The starting design was a 122-residue nanobody whose CDR3 lay along a strand of its target, the hydrogenase maturation factor HypA from Eubacteriales. Nothing was tested at the bench: all structures and effects on binding were predicted by a model. Numbering is sequential along each chain, including the nanobody.

Target sequence: MHELGLVCQVVKTVDEVMAENNLTELDEIVLQVGEMSDVVPKFLEEAWQATAPTTEYPDAKMTVEVMPALAKCLDCGYEGHVKTFVPDCPICSSGNLKIVSGKQFDIKEIVAK

Starting design: QVQLQESGGGLVQAGGSLRLSCAVSGSIDEIYRLDWYRQAPGKQRELVASLNKKGKPTYADSVKGRFTITRDNAKNTVYLQMNSLKPEDTAVYYCHAIEVKEKGEVVIKLYWGQGTQVTVSS

Here is the predicted structure of the unmutated complex.
Amino acid sequence: MHELGLVCQVVKTVDEVMAENNLTELDEIVLQVGEMSDVVPKFLEEAWQATAPTTEYPDAKMTVEVMPALAKCLDCGYEGHVKTFVPDCPICSSGNLKIVSGKQFDIKEIVAK
Amino acid sequence: QVQLQESGGGLVQAGGSLRLSCAVSGSIDEIYRLDWYRQAPGKQRELVASLNKKGKPTYADSVKGRFTITRDNAKNTVYLQMNSLKPEDTAVYYCHAIEVKEKGEVVIKLYWGQGTQVTVSS
Repeated sequence: MHELGLVCQVVKTVDEVMAENNLTELDEIVLQVGEMSDVVPKFLEEAWQATAPTTEYPDAKMTVEVMPALAKCLDCGYEGHVKTFVPDCPICSSGNLKIVSGKQFDIKEIVAK
Repeated sequence: QVQLQESGGGLVQAGGSLRLSCAVSGSIDEIYRLDWYRQAPGKQRELVASLNKKGKPTYADSVKGRFTITRDNAKNTVYLQMNSLKPEDTAVYYCHAIEVKEKGEVVIKLYWGQGTQVTVSS
């Protein structure tokens, strides 16, 4: 399951950040996940529930912020939301788009003590 | 709040040089670590250079001796000097920052820039 592997990578990054800052208690991880990614937030949350007990942070909460699919049409200048799958410009049907949001998988924030 | 904006990318001939800039909004003194990452088409994003809070740089093996990360506190800007560029260095380059704040609890925030394209032609 791709989501389980992603959670493991998140935990590795969190471990490094916690150690670098001499922190021992993790309260929350906030992720930004783009709606154009192949990541399903529900499966990610399930992967976290399966993984958390195996970490040093069994009670930590994982919060997923879904980031919208946003693009700029390079042909007509539309800026805004686009379809998450095979996007084209909703105004002129052009495929000439610059994707500005929707592909993220990033840690936004860690709350600890 | 920290925001990161890259500039200085472009097209350059192999063997040439570019300097990337990352303007950091907010106080750079709140930044624990500053990084440059890159992502070539079809590849995973990889760490290129890092500058810790004491100003110690580290580099990926593929760029050691060619790239230099520096910080200008007066301008709130971090730089990546890229020399002896190769076609393999072609990628989107991202500025990345880790901010640490203490307000009773510790909040660690991670920030990404939007990226700047570097294309090295042979």

The binder's Val106, Ile108 and Leu110 made backbone hydrogen bonds with the target's Ala112, Ile110 and Lys108, respectively. Their side chains met a hydrophobic patch formed by the target's Val17, Leu23, Ile107 and Ile110. The alternating binder residues, Glu105, Val107 and Lys109, faced the target's Asp27, Glu109 and Val111. On the flanks, Tyr32 and Arg33 of CDR1 engaged the target's Glu20, while framework Arg45 and Trp112 engaged its Asp106. This design was the first lead, and each mutant was made from, and compared with, the current lead.

Introducing aspartate in place of Glu105 and proline in place of Val107 into the binder sharply lowered its predicted affinity. Both original residues had rested against the target's Val111, and the mutant could not be docked reliably. Proline lacks an amide hydrogen and distorts strands, which made it a plausible cause, although the edits were not separated.

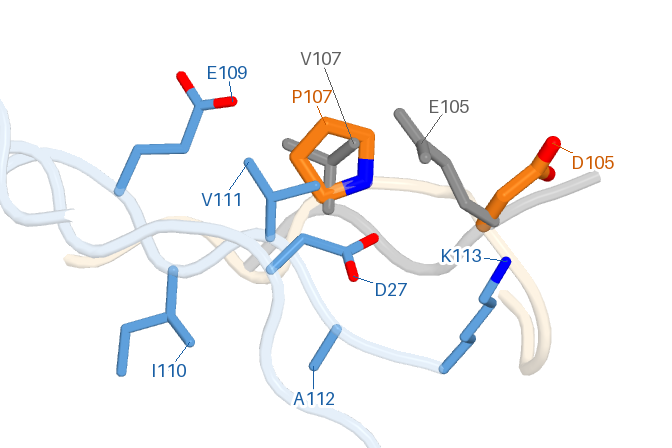
Aspartate in place of Glu105 and proline in place of Val107 near the target's Asp27, Glu109 and Val111, with old side chains gray, new ones orange and target residues blue. Dashes in these pictures mark polar contacts in a single prediction; the text goes by what most predictions agree on, which may be fewer bonds.

For valine in place of Leu110, in CDR3, predicted binding was lower. Valine kept the backbone bond and the contact with the target's Ile107, but touched Lys108 instead of Ile110. The shorter side chain apparently could not span both target isoleucines.

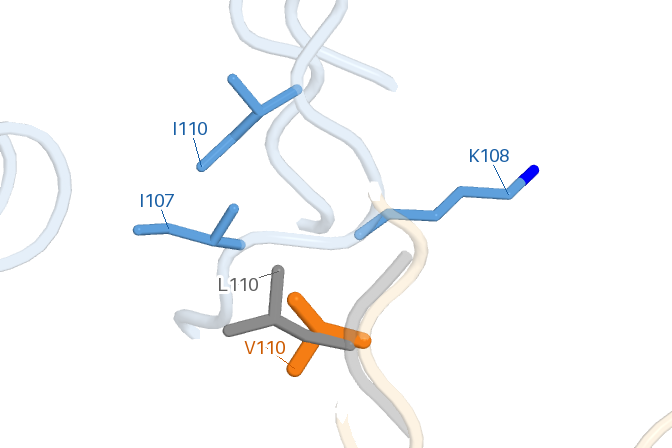
Valine in place of Leu110, beside the target's Ile107, Lys108 and Ile110.

Following substitution of leucine in place of Ile108, the binder was predicted to bind more weakly. Leucine still touched the target's Val17 and kept the backbone bond, but exchanged Leu23 for Ile110. Since the two residues are isomers, shape probably mattered, and isoleucine's branch near the backbone also suits a strand.

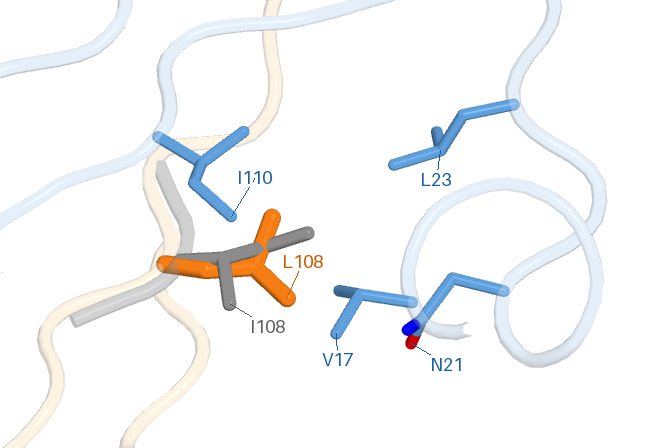
Leucine in place of Ile108, among the target's Val17, Leu23 and Ile110.

In the predictions, histidine in place of Tyr32 with glutamate in place of Ile108 appeared to compromise binding severely. No dependable placement emerged. Tyr32 had hydrogen-bonded to the backbone of the target's Glu20, and Ile108 had lain against its Val17 and Leu23. Burying a carboxylate among those hydrocarbons was the likelier problem, though histidine may have contributed.

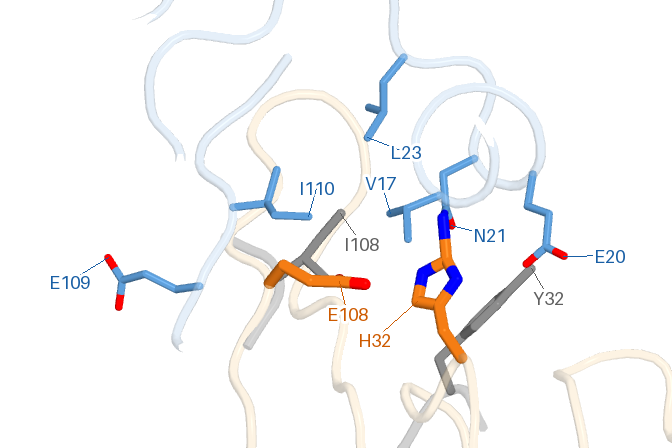
Histidine in place of Tyr32 and glutamate in place of Ile108, near the target's Val17, Glu20 and Leu23.

Introducing arginine in place of Val106 greatly lowered the computed affinity. Valine had sat against the target's Leu23, whereas the mutant had no well-defined binding position. A long, charged side chain seemed ill suited to this small nonpolar contact.

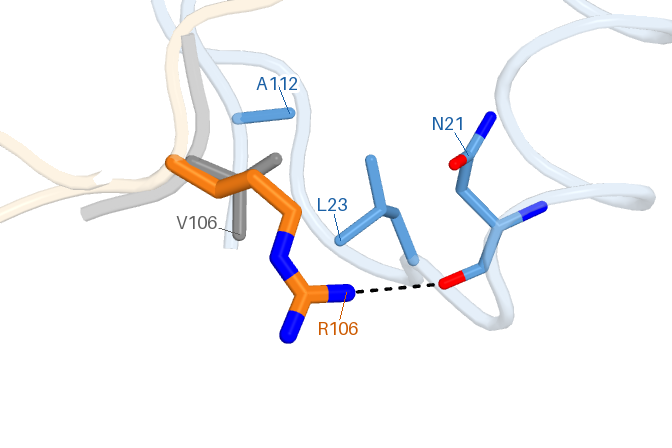
Arginine in place of Val106, near the target's Asn21, Leu23 and Ala112.

For aspartate in place of Leu110, predicted binding was far lower. Leucine had covered the target's Ile107 and Ile110, and the mutant could not be placed with confidence. Aspartate is short and costly to strip of water, so it presumably offered those isoleucines little.

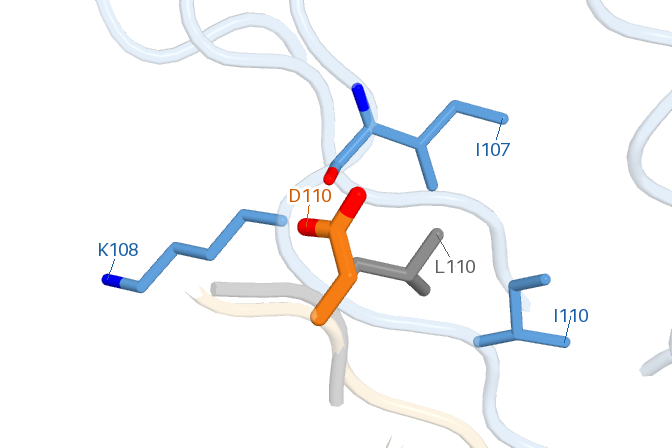
Aspartate in place of Leu110, laid onto the earlier design's pose beside the target's Ile107, Lys108 and Ile110.

With aspartate in place of Glu105 and leucine in place of Ile108, the binder was expected to bind more weakly. Aspartate lost the contact with the target's Val111 yet remained near the like charge of Asp27, while leucine again traded Leu23 for Ile110. Leucine alone had already been unfavorable, so the share owed to aspartate was unclear.

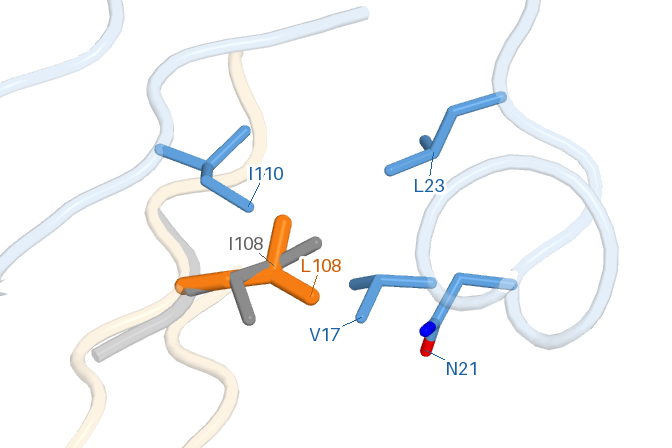
Leucine in place of Ile108, with the target's Val17, Asn21, Leu23 and Ile110.

Alanine in place of Val106, together with leucine in place of Ile108, appeared to compromise modelled binding badly. The binder's position became uncertain, which had not happened with leucine alone, so alanine seemed to deepen the loss. Both original residues had touched the target's Leu23, and the paired edits may have left it uncovered.

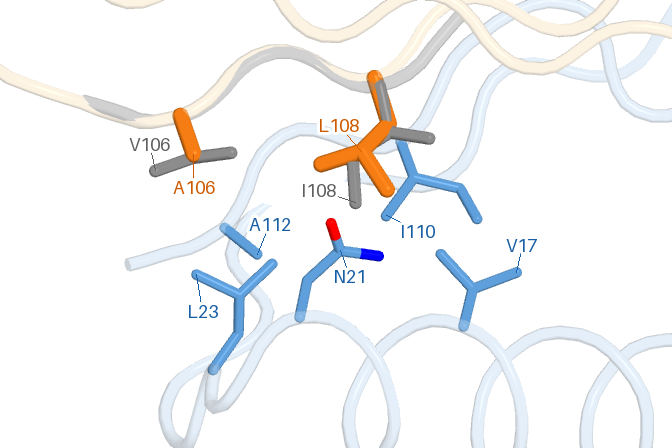
Alanine in place of Val106 and leucine in place of Ile108, around the target's Val17, Leu23 and Ala112.

Introducing tyrosine in place of Leu110 raised the predicted affinity. The ring kept the contacts with the target's Ile107 and Ile110 and added Lys108, with the backbone bond intact. Its broader surface apparently outweighed losses elsewhere: the Tyr32 hydrogen bond and Arg33 salt bridge to the target's Glu20, and the contact of Ile108 with the target's Leu23. This mutant became the current lead.

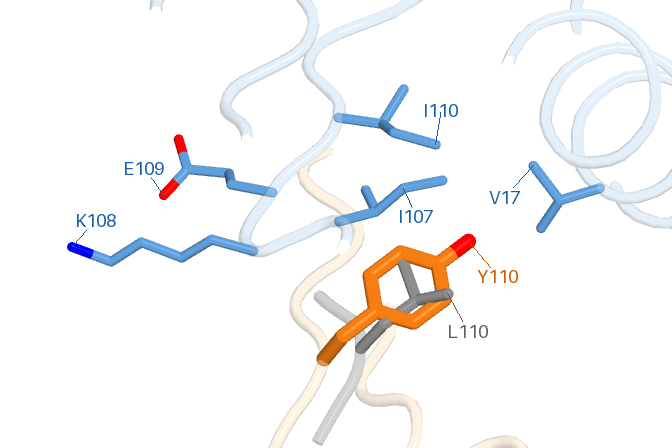
Tyrosine in place of Leu110, beside the target's Ile107, Lys108 and Ile110.

For leucine in place of Tyr32 with arginine in place of Lys109, predicted binding was about steady. Tyr32 had by then only grazed the target's Glu20 and Asn21, and leucine settled against Asn21. Arginine kept lysine's contact with the target's Glu109 and added a salt bridge, perhaps too exposed to count for much. Neither edit was carried forward.

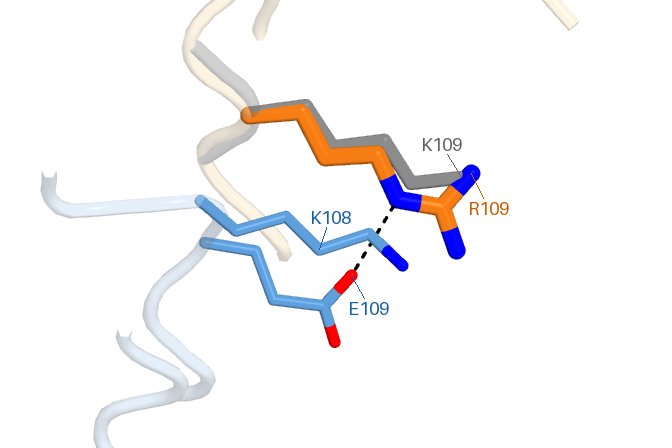
Arginine in place of Lys109, near the target's Lys108 and Glu109.

Following substitution of proline in place of Ile108 and aspartate in place of Tyr110, the binder was predicted to bind much more weakly. No trustworthy complex was obtained. Proline could not donate a backbone hydrogen bond to the target's Ile110, and aspartate removed the ring lying over Ile107 and Ile110. Either might have sufficed.

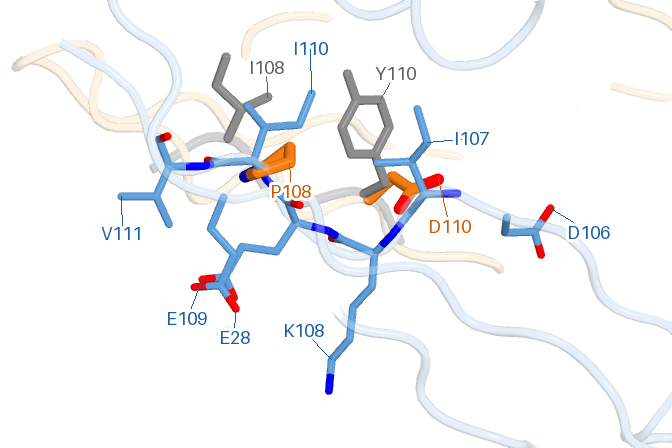
Proline in place of Ile108 and aspartate in place of Tyr110, laid onto the earlier design's pose along the target's Ile107, Lys108 and Ile110.

In the model, tyrosine in place of Val106 appeared to compromise binding. It preserved the contact with the target's Leu23 and the backbone bond to Ala112, but the binder's neighboring Val107 lost touch with the target's Glu109. The extra bulk gained no new partner and may have nudged the strand.

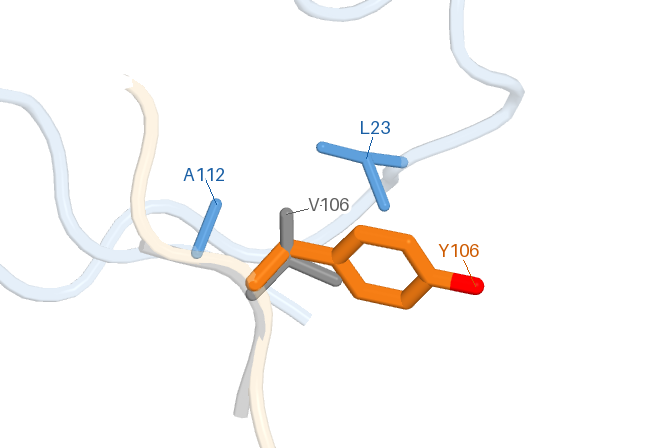
Tyrosine in place of Val106, beside the target's Leu23 and Ala112.

Introducing arginine in place of Glu102 and threonine in place of Val106 raised the computed affinity. Glu102, in CDR3, had had no consistent partner, whereas arginine hydrogen-bonded to the target's Asn21. Threonine, shaped much like valine, retained the Leu23 contact and the Ala112 backbone bond. Elsewhere, Tyr32 came against the target's Glu20 and Lys109 left its Glu109. Neither edit could be credited alone, and both entered the current lead.

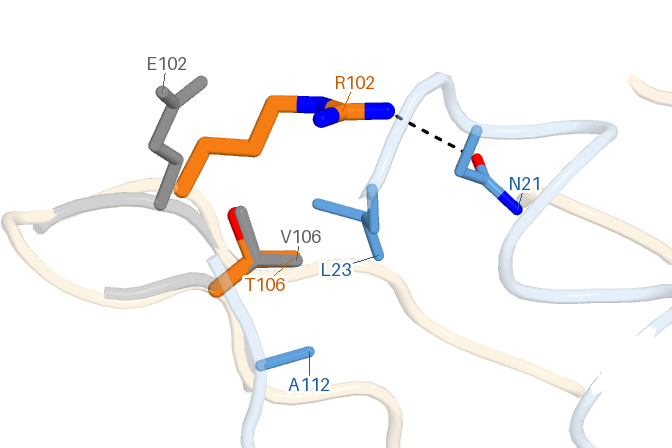
Arginine in place of Glu102 and threonine in place of Val106, near the target's Asn21, Leu23 and Ala112.

For glutamate in place of Tyr32 with arginine in place of Val107, predicted binding was higher. Arginine kept valine's contact with the target's Val111 and formed a salt bridge with Glu109, which the binder's Lys109 also touched again. Glutamate gave up tyrosine's contacts with the target's Val17, Glu20 and Asn21, while Ile108 lost the target's Val17 and Tyr110 its Lys108. The salt bridge was the most evident explanation, though it was not isolated. Both edits were carried into the current lead.

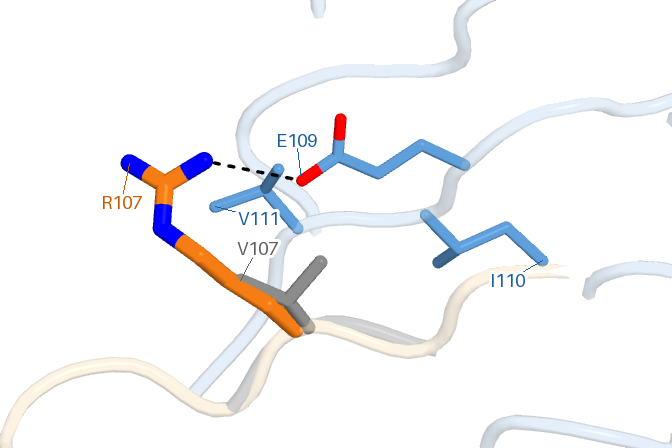
Arginine in place of Val107, beside the target's Glu109 and Val111.

With methionine in place of Lys109 and leucine in place of Tyr110, the binder was expected to bind far more weakly. Methionine still touched the target's Glu109 but offered it no opposite charge, and leucine met Ile107 and Lys108 while missing Ile110. Undoing the favorable tyrosine edit probably explained part of the fall. Renewed contacts of Ile108 with the target's Val17 and Leu23 did not compensate.

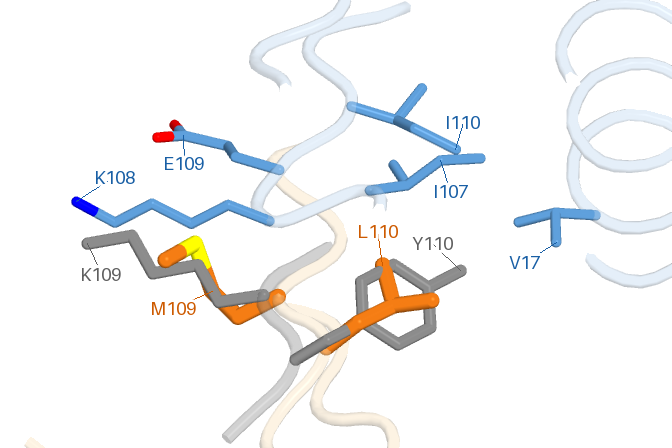
Methionine in place of Lys109 and leucine in place of Tyr110, near the target's Ile107, Glu109 and Ile110.

Tyrosine in place of Ile108 appeared to compromise predicted binding heavily. Isoleucine's only steady link had been its backbone bond to the target's Ile110. Tyrosine kept this, reached Val17, Asn21 and Leu23, and hydrogen-bonded to Asn21. However, Arg102 lost its own bond to the target's Asn21, and Thr106 lost the target's Leu23. The ring seemed to make its contacts by crowding out its neighbors.

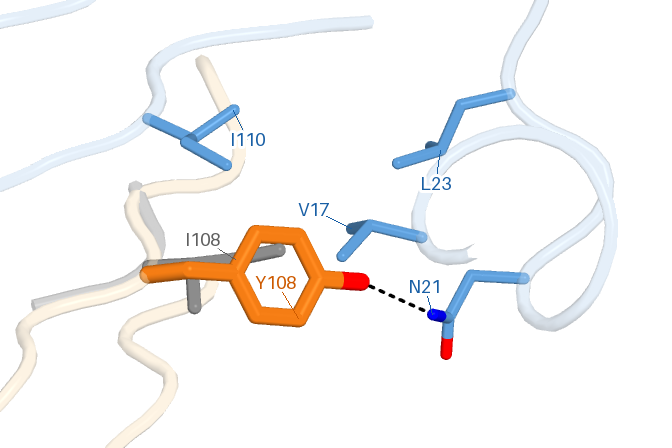
Tyrosine in place of Ile108, among the target's Val17, Asn21 and Leu23.

Introducing aspartate in place of Glu105 and glutamate in place of Lys109 lowered the modelled affinity. Like its predecessor, aspartate touched the target's Val111 and sat near Asp27. The new glutamate lay against the target's own Glu109, turning opposite charges into like ones, and this repulsion was the more probable cause.

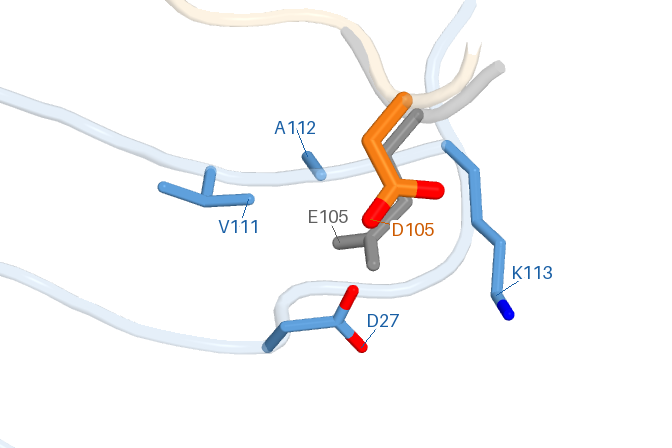
Aspartate in place of Glu105, near the target's Asp27 and Val111.

For glycine in place of Thr106 with leucine in place of Lys109, predicted binding was much lower. Glycine kept the backbone bond to the target's Ala112 but had no side chain to meet Leu23, and it may have loosened the strand. Leucine touched the target's Glu109 without complementing its charge. Both edits may have contributed, and contacts regained by Ile108 and Tyr110 did not offset them.

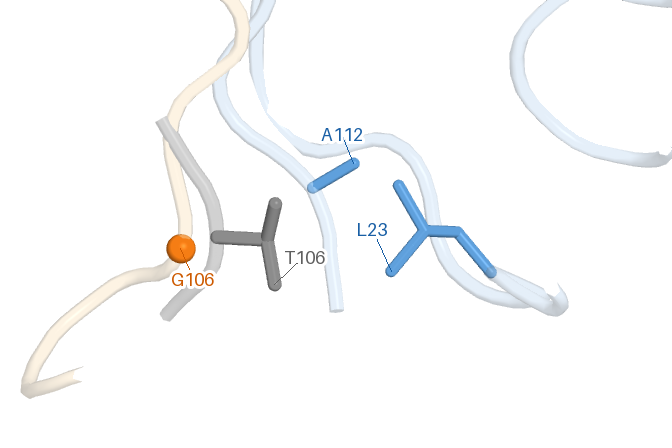
Glycine in place of Thr106, beside the target's Leu23 and Ala112.

The best design overall carried glutamate in place of Tyr32, arginine in place of Glu102, threonine in place of Val106, arginine in place of Val107 and tyrosine in place of Leu110. It was predicted to bind far more strongly than the starting design, with a confidently modelled interface.

Final design: QVQLQESGGGLVQAGGSLRLSCAVSGSIDEIERLDWYRQAPGKQRELVASLNKKGKPTYADSVKGRFTITRDNAKNTVYLQMNSLKPEDTAVYYCHAIEVKRKGETRIKYYWGQGTQVTVSS

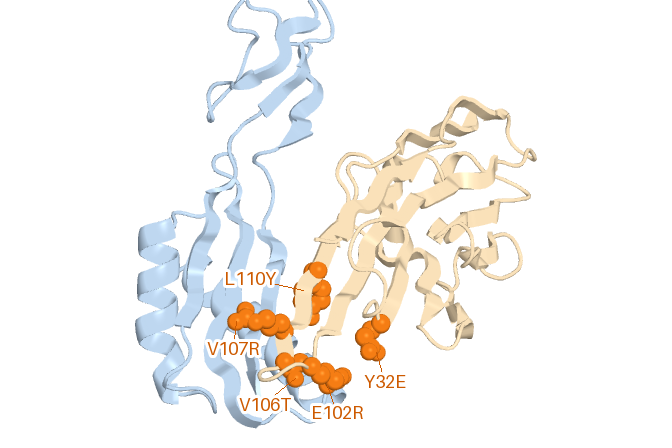
The whole final complex, with the target pale blue, the binder pale orange and the side chains that differ from the start as orange spheres.

The predictions favored a CDR3 strand paired to the target's Lys108, Ile110 and Ala112 through binder positions 110, 108 and 106. Position 110 did best with tyrosine, broad enough to cover the target's Ile107 and Ile110. Position 108 preferred isoleucine to every alternative tried. Position 106 suited a small, branched valine or threonine against the target's Leu23.

On the strand's other face, the predictions favored positive charge near the target's Glu109, with arginine at binder position 107 and lysine or arginine at 109. Arginine at 102 added a bond to the target's Asn21, although the evidence for all three positions came from paired edits. Framework Arg45 and Trp112 remained against the target's Asp106, whereas CDR1 contacts appeared dispensable. Glu105 stayed near the like charge of the target's Asp27, and no mutant containing aspartate there improved on it.

The predictions argued against proline within the strand, charged residues at 106, 108 or 110, tyrosine at 106 or 108, shrinking 106 or 110, and removing the positive charge at 109.